The target is interleukin-36 receptor antagonist protein.

Target sequence: MMVLSGALCFRMKDSALKVLYLHNNQLLAGGLHAEKVIKGEEISVVPNRALDASLSPVILGVQGGSQCLSCGTEKGPILKLEPVNIMELYLGAKESKSFTFYRRDMGLTSSFESAAYPGWFLCTSPEADQPVRLTQIPEDPAWDAPITDFYFQQCD

Starting binder sequence: MERRERTLKELLREAIDPDFKFFKSLLLSSIRLNRAEGSDYREDPSYRRDLRLLRQLERAYRRRRRQ

Co-folded model of the target and the binder:
Amino acid sequence: MMVLSGALCFRMKDSALKVLYLHNNQLLAGGLHAEKVIKGEEISVVPNRALDASLSPVILGVQGGSQCLSCGTEKGPILKLEPVNIMELYLGAKESKSFTFYRRDMGLTSSFESAAYPGWFLCTSPEADQPVRLTQIPEDPAWDAPITDFYFQQCD
Amino acid sequence: MERRERTLKELLREAIDPDFKFFKSLLLSSIRLNRAEGSDYREDPSYRRDLRLLRQLERAYRRRRRQ
């Protein structure tokens, strides 16, 4: 019951098709070898029912929803995996903004803006096998700017 | 496959009306990606599973509205 991955489970890829996977309790975006050796992590996704549904607030989990992506510390926006059951956040009444991203649908991809830190987005590096993190979107993006667009593909 | 459909049914018992739009949006996003990948997507097991889940979602929503 604590795992949602069976029905609405997704693998995430950035727009450069790097697959999100877990390594040493850290979410990384893999390149060529990750797709051949390590399957992408099954990402659990639920809406945050305590916030305005028109903004598409979502909570993202890994390891069957036993850990959730969390934004922020007292020192600024840092992406963490916190050991919180995603179903408890889904069924609970708390706003849980630190666990929440606003999903913006852009056709084939989505972006994920932190609800706790407006203007900060989930991103990957152009280099393979680097951590998923949070970034502000630069006004003059260079060729090596962080990637903030992601595909969802249903598991299995 | 049937296990995943039962799990969706269990999730939908807890769902409220805005949740149905959210889950549908995710399934449609997956369907759009499968179509864009270009091969014979209609025979892809992932695409067919997405369609079955979408139908299950829509049936659950209709049942909820009738009550």

Every structure and every effect on binding described here comes from a computational prediction, not from a measurement.

The first trial mutates binder glutamate 2 to threonine. Glu2 sits in the N-terminal loop and has no stable contact with the target. Predicted affinity increases sharply, and this design becomes the reference. Thr2 makes no stable contact either, so the contacts do not explain the gain.

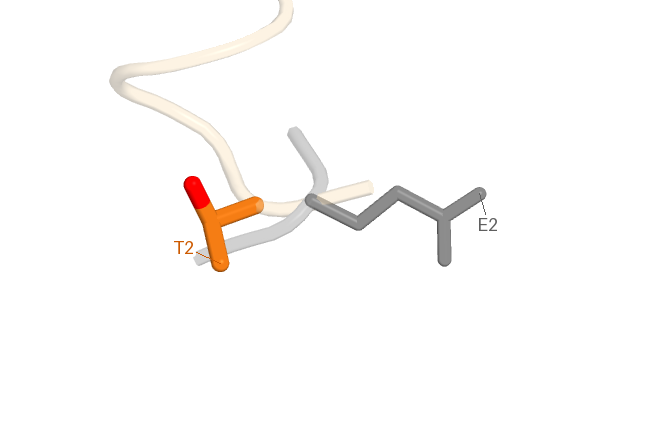
Glutamate 2 to threonine, with the old side chain in gray and the new one in orange; target residues, otherwise blue, are too distant to appear. Throughout, dashed lines are the polar contacts of just the one model drawn; the text counts only contacts that most of the models share.

Next comes phenylalanine 22 to tyrosine, in the binder's second helix. Phe22 rests against target Val45, Val46, Pro47 and Val58. The calculation disfavors the mutation, so Phe22 stays. Tyrosine keeps only Pro47 and Val58, and binder Arg49 loses its packing against target Asp156. The added hydroxyl probably fits poorly on this largely nonpolar patch.

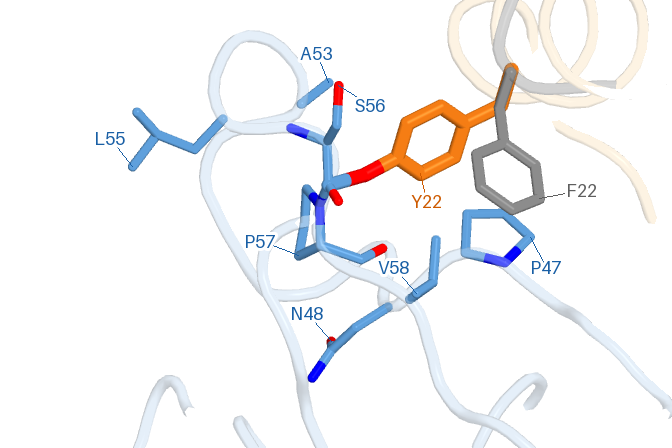
Phenylalanine 22 to tyrosine, near target Pro47, Ala53, Ser56 and Val58.

Leucine 26 to glutamate changes a helix 2 residue that lies against target Phe10, Val45 and Arg103. This is predicted to be strongly deleterious and is dropped. The binder can no longer be placed reliably on the target. Despite the nearby arginine, the likely problem is the cost of burying a carboxylate against hydrophobic side chains.

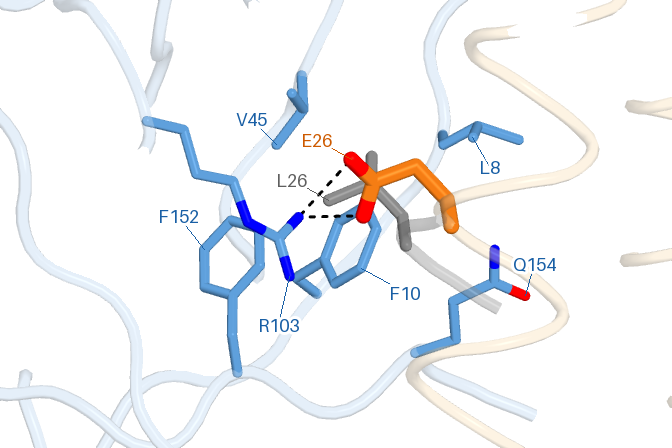
Leucine 26 to glutamate, with target Phe10, Val45, Arg103 and Phe152.

Further along helix 2, asparagine 34 to glutamate replaces a hydrogen-bond partner of target Gln153. The mutation is expected to hurt, and the reference stands. Glu34 finds no lasting contact. An amide can both donate and accept hydrogen bonds, and the longer carboxylate, which only accepts, may be a poorer match.

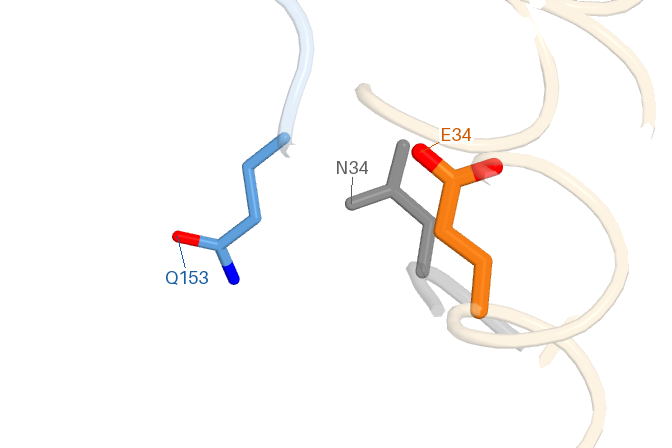
Asparagine 34 to glutamate, beside target Gln153.

In helix 1, the next trial takes glutamate 14 to aspartate. Glu14 has a backbone hydrogen bond with target Arg49 and leans on target Leu91. Predicted affinity decreases, so glutamate is retained. Asp14 only grazes target Arg49, and the binder's own Arg49 loses a salt bridge to target Asp156. With one methylene fewer, aspartate seems too short to reach Leu91.

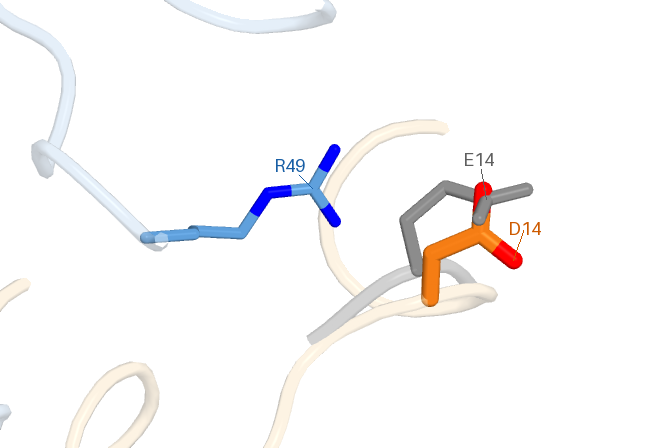
Glutamate 14 to aspartate near target Arg49, with the old binder superimposed on the new pose.

Arginine 4 to lysine is also in helix 1. Arg4 forms a salt bridge with target Glu42, contacts Cys9 and Cys155, and hydrogen-bonds to the backbone of Cys155 and Asp156. The swap is predicted to be neutral and is not adopted. Lysine keeps both backbone bonds and lies against Asp156, but gives up the salt bridge and cysteine packing. Binder Leu11 and Asp50 also lose contact with target Tyr90 and Gln154, respectively. A cation that reaches the target's C-terminal backbone may be enough here.

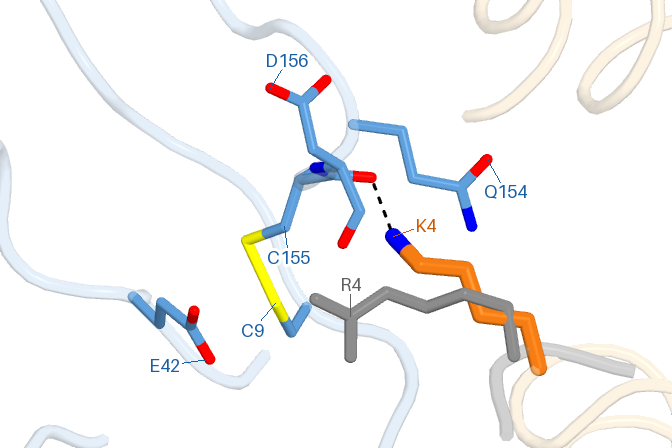
Arginine 4 to lysine, with target Cys9, Glu42, Cys155 and Asp156.

Serine 25 to asparagine alters a helix 2 residue that hydrogen-bonds to target Arg103. Predicted affinity hardly moves, and Ser25 remains. Asn25 just brushes Arg103, and binder Arg32 loses its hydrogen bond to the backbone of target Gly107, which suggests that neither bond contributes much.

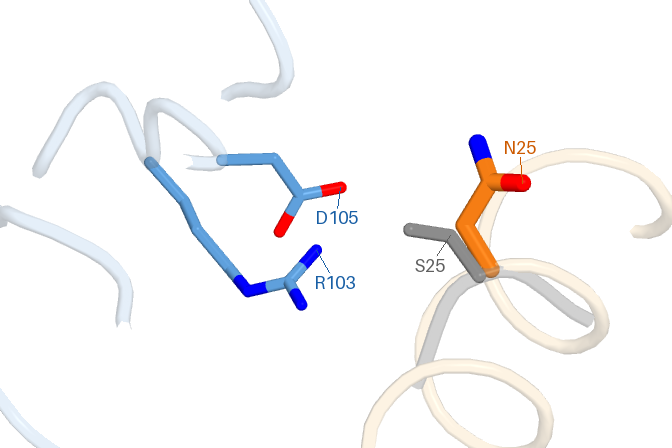
Serine 25 to asparagine, near target Arg103 and Asp105.

The following trial is aspartate 19 to glutamate, early in helix 2. Asp19 sits against target Pro47 and Tyr90, hydrogen-bonds to that tyrosine and forms a salt bridge with target Arg49. The calculation has no real preference, leaving the reference as it is. Glu19 preserves all these interactions and adds packing against the arginine, while elsewhere some packing is lost and a little gained. The site apparently tolerates extra length when the carboxylate is kept.

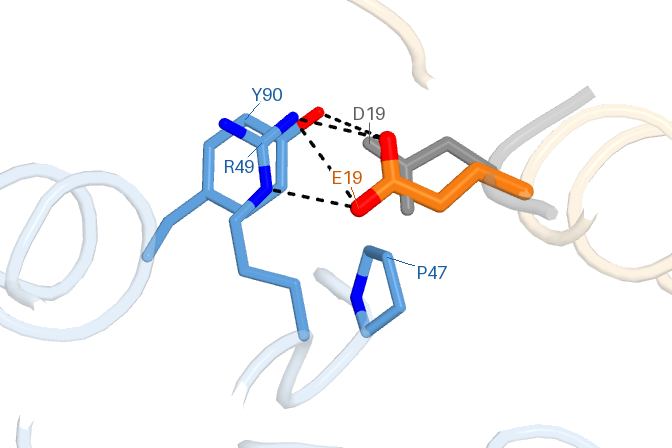
Aspartate 19 to glutamate, with target Pro47, Arg49 and Tyr90.

One helical turn on, phenylalanine 23 to serine replaces a ring that contacts target Leu8 and Pro47. This is expected to hurt badly and is discarded. No dependable bound arrangement emerges. A small polar serine presumably cannot cover the hydrophobic surface beneath the ring, which points to Phe23 as an anchor.

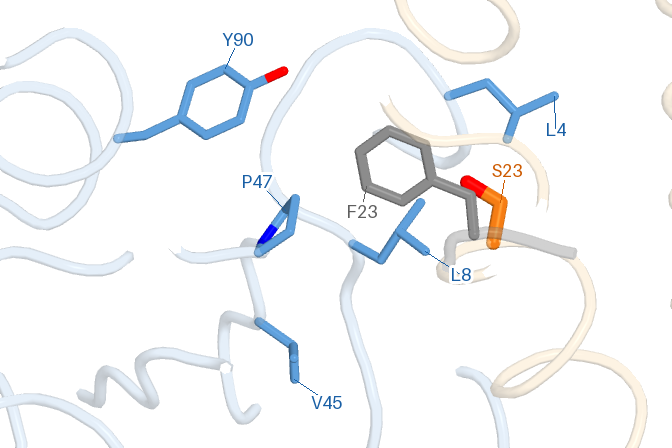
Phenylalanine 23 to serine, among target Leu4, Leu8, Val45, Pro47 and Tyr90.

Aspartate 19 to threonine returns to the binder carboxylate that engages target Arg49 and Tyr90 beside Pro47. Predicted affinity decreases steeply, so Asp19 stays. The modelled complex is too uncertain to assign new contacts. Since glutamate is tolerated, loss of the negative charge is the likeliest cause, though threonine's branched shape could also contribute.

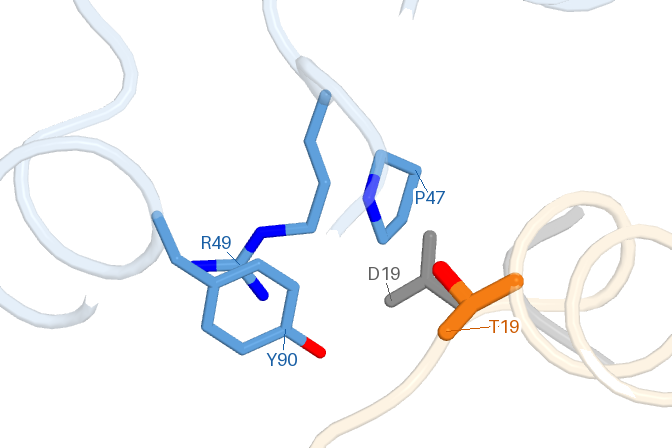
Aspartate 19 to threonine, with target Pro47, Arg49 and Tyr90.

Next is leucine 27 to phenylalanine in helix 2. In the reference, Leu27 makes only glancing contact with target Gln154. The mutation is strongly favored by the calculation and joins Thr2 in a new reference. Phe27 lies against both Leu8 and Gln154 of the target. Binder Asp50 gains a hydrogen bond to Gln154, while binder Leu11 loses contact with target Met87. The larger ring plausibly fills space that leucine leaves open, extending the hydrophobic face formed by binder Phe23 and Leu26.

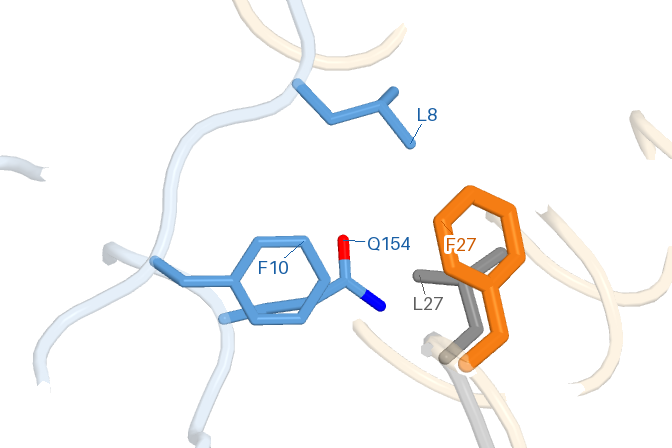
Leucine 27 to phenylalanine, with target Leu8, Phe10 and Gln154.

Isoleucine 16 to threonine falls in the loop between the first two helices, where Ile16 rests on target Arg49. It is predicted to be highly deleterious and is not kept. Thr16 scarcely reaches the arginine, although binder Phe27 picks up target Phe10. Arginine has a long aliphatic stem, which the bigger, nonpolar isoleucine probably covers better.

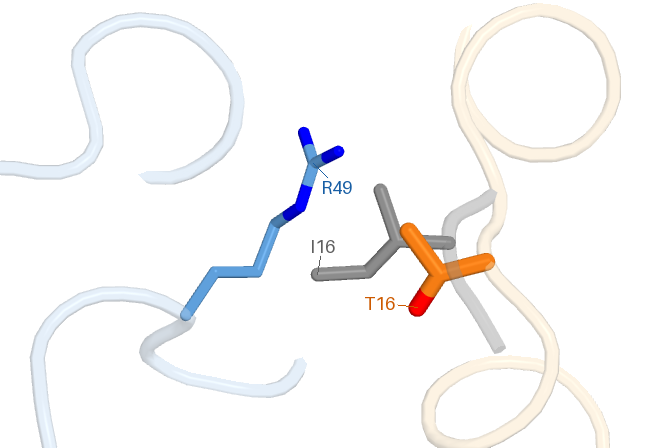
Isoleucine 16 to threonine, beside target Arg49.

In helix 3, serine 46 to threonine changes a residue in marginal contact with target Asp156. The calculation disfavors it, and serine is retained. Thr46 does form a hydrogen bond to Asp156, but the one between binder Asp50 and target Gln154 disappears. That trade may be unfavorable: a new hydrogen bond has to be weighed against what changes around it.

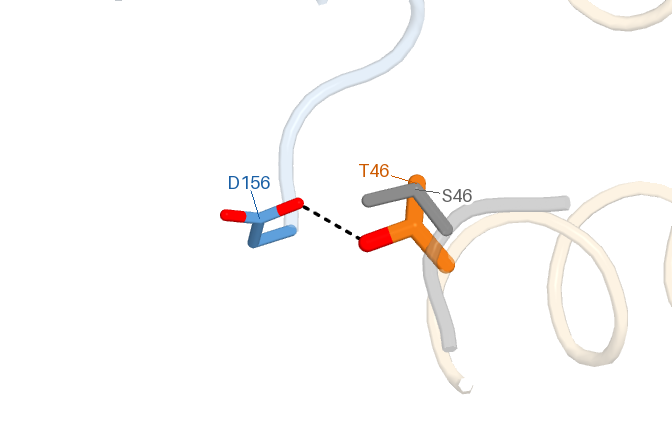
Serine 46 to threonine, beside target Asp156.

Phenylalanine 22 to isoleucine revisits the helix 2 ring, which now touches target Val46, Pro47 and Val58. The mutation is predicted to be beneficial and is carried into the reference. Ile22 keeps Pro47 and exchanges the valines for target Ala53, Ser56 and Pro57, while binder Glu37 loses a hydrogen bond to target Gln153. A compact aliphatic side chain seems to suit this surface better than either aromatic ring.

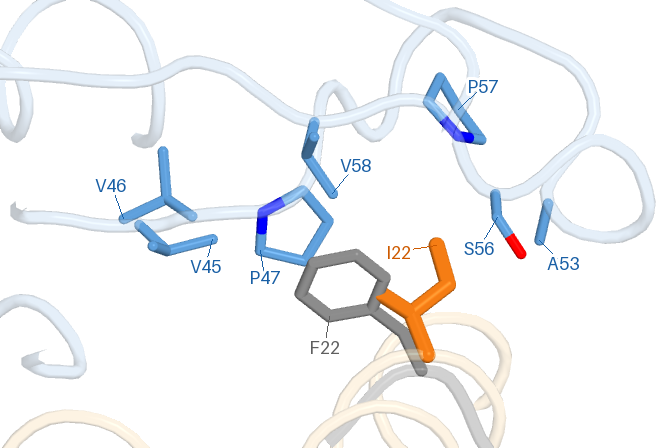
Phenylalanine 22 to isoleucine, with target Val46, Pro47, Ala53, Ser56, Pro57 and Val58.

Isoleucine 22 to tyrosine then replaces the side chain lying against target Pro47, Ala53, Ser56 and Pro57. Predicted affinity decreases greatly, and Ile22 stays. Tyr22 contacts Pro47, Ser56 and Val58 and hydrogen-bonds to the Ser56 backbone, and binder Glu37 regains its bond to target Gln153. These bonds apparently cannot make up for losing isoleucine's fit against Ala53 and Pro57, in keeping with the earlier tyrosine result.

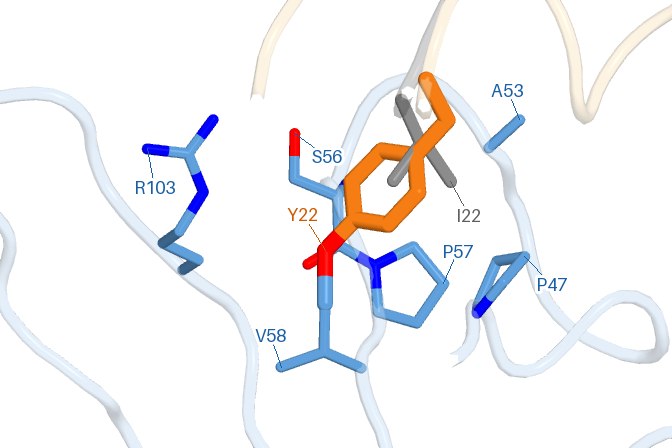
Isoleucine 22 to tyrosine, with target Pro47, Ala53, Ser56, Pro57 and Val58.

Lysine 21 to glutamine changes the neighboring helix 2 residue, which only skims target Ser54. The mutation is predicted to be neutral, so the reference keeps lysine. Gln21 settles against target Ala53, a contact that is probably too peripheral to matter much.

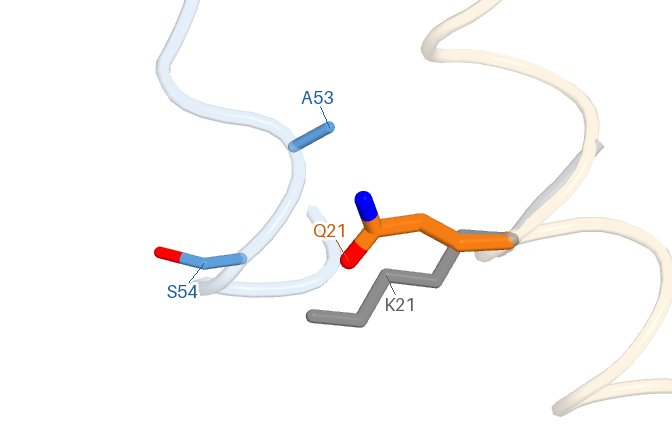
Lysine 21 to glutamine, near target Ala53 and Ser54.

The best design overall combines glutamate 2 to threonine, leucine 27 to phenylalanine and phenylalanine 22 to isoleucine. The calculation strongly favors it over the starting binder and models its interface with confidence.

Final binder sequence: MTRRERTLKELLREAIDPDFKIFKSLFLSSIRLNRAEGSDYREDPSYRRDLRLLRQLERAYRRRRRQ

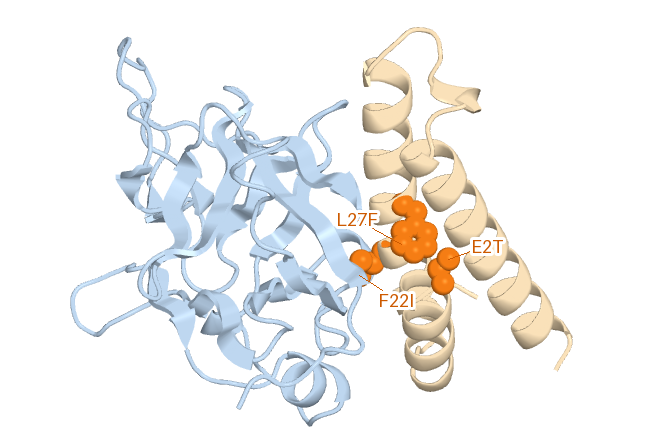
The final complex, with the target in pale blue, the binder in pale orange, and binder Thr2, Ile22 and Phe27 as orange spheres.

For this target, the predictions favor a hydrophobic face on binder helix 2 covering target Leu8, Phe10 and Pro47. That means compact, aliphatic Ile22, aromatic Phe23 and Phe27, and nonpolar Leu26. Around target Arg49, Tyr90 and Leu91, they favor a carboxylate of either length at binder position 19, hydrophobic Ile16 and the reach of Glu14. Toward the target's C-terminus, binder Asn34 and Ser46 are preferred to the replacements tried, and position 4 accepts arginine or lysine. Threonine is strongly preferred to glutamate at binder position 2, for no reason evident in the contacts, while positions 21 and 25 tolerate the polar swaps tested.

The binder changes to avoid, by these predictions, are polar or charged replacements at 16, 23 and 26, loss of the charge at 19, and tyrosine at 22, even when it offers an extra hydrogen bond.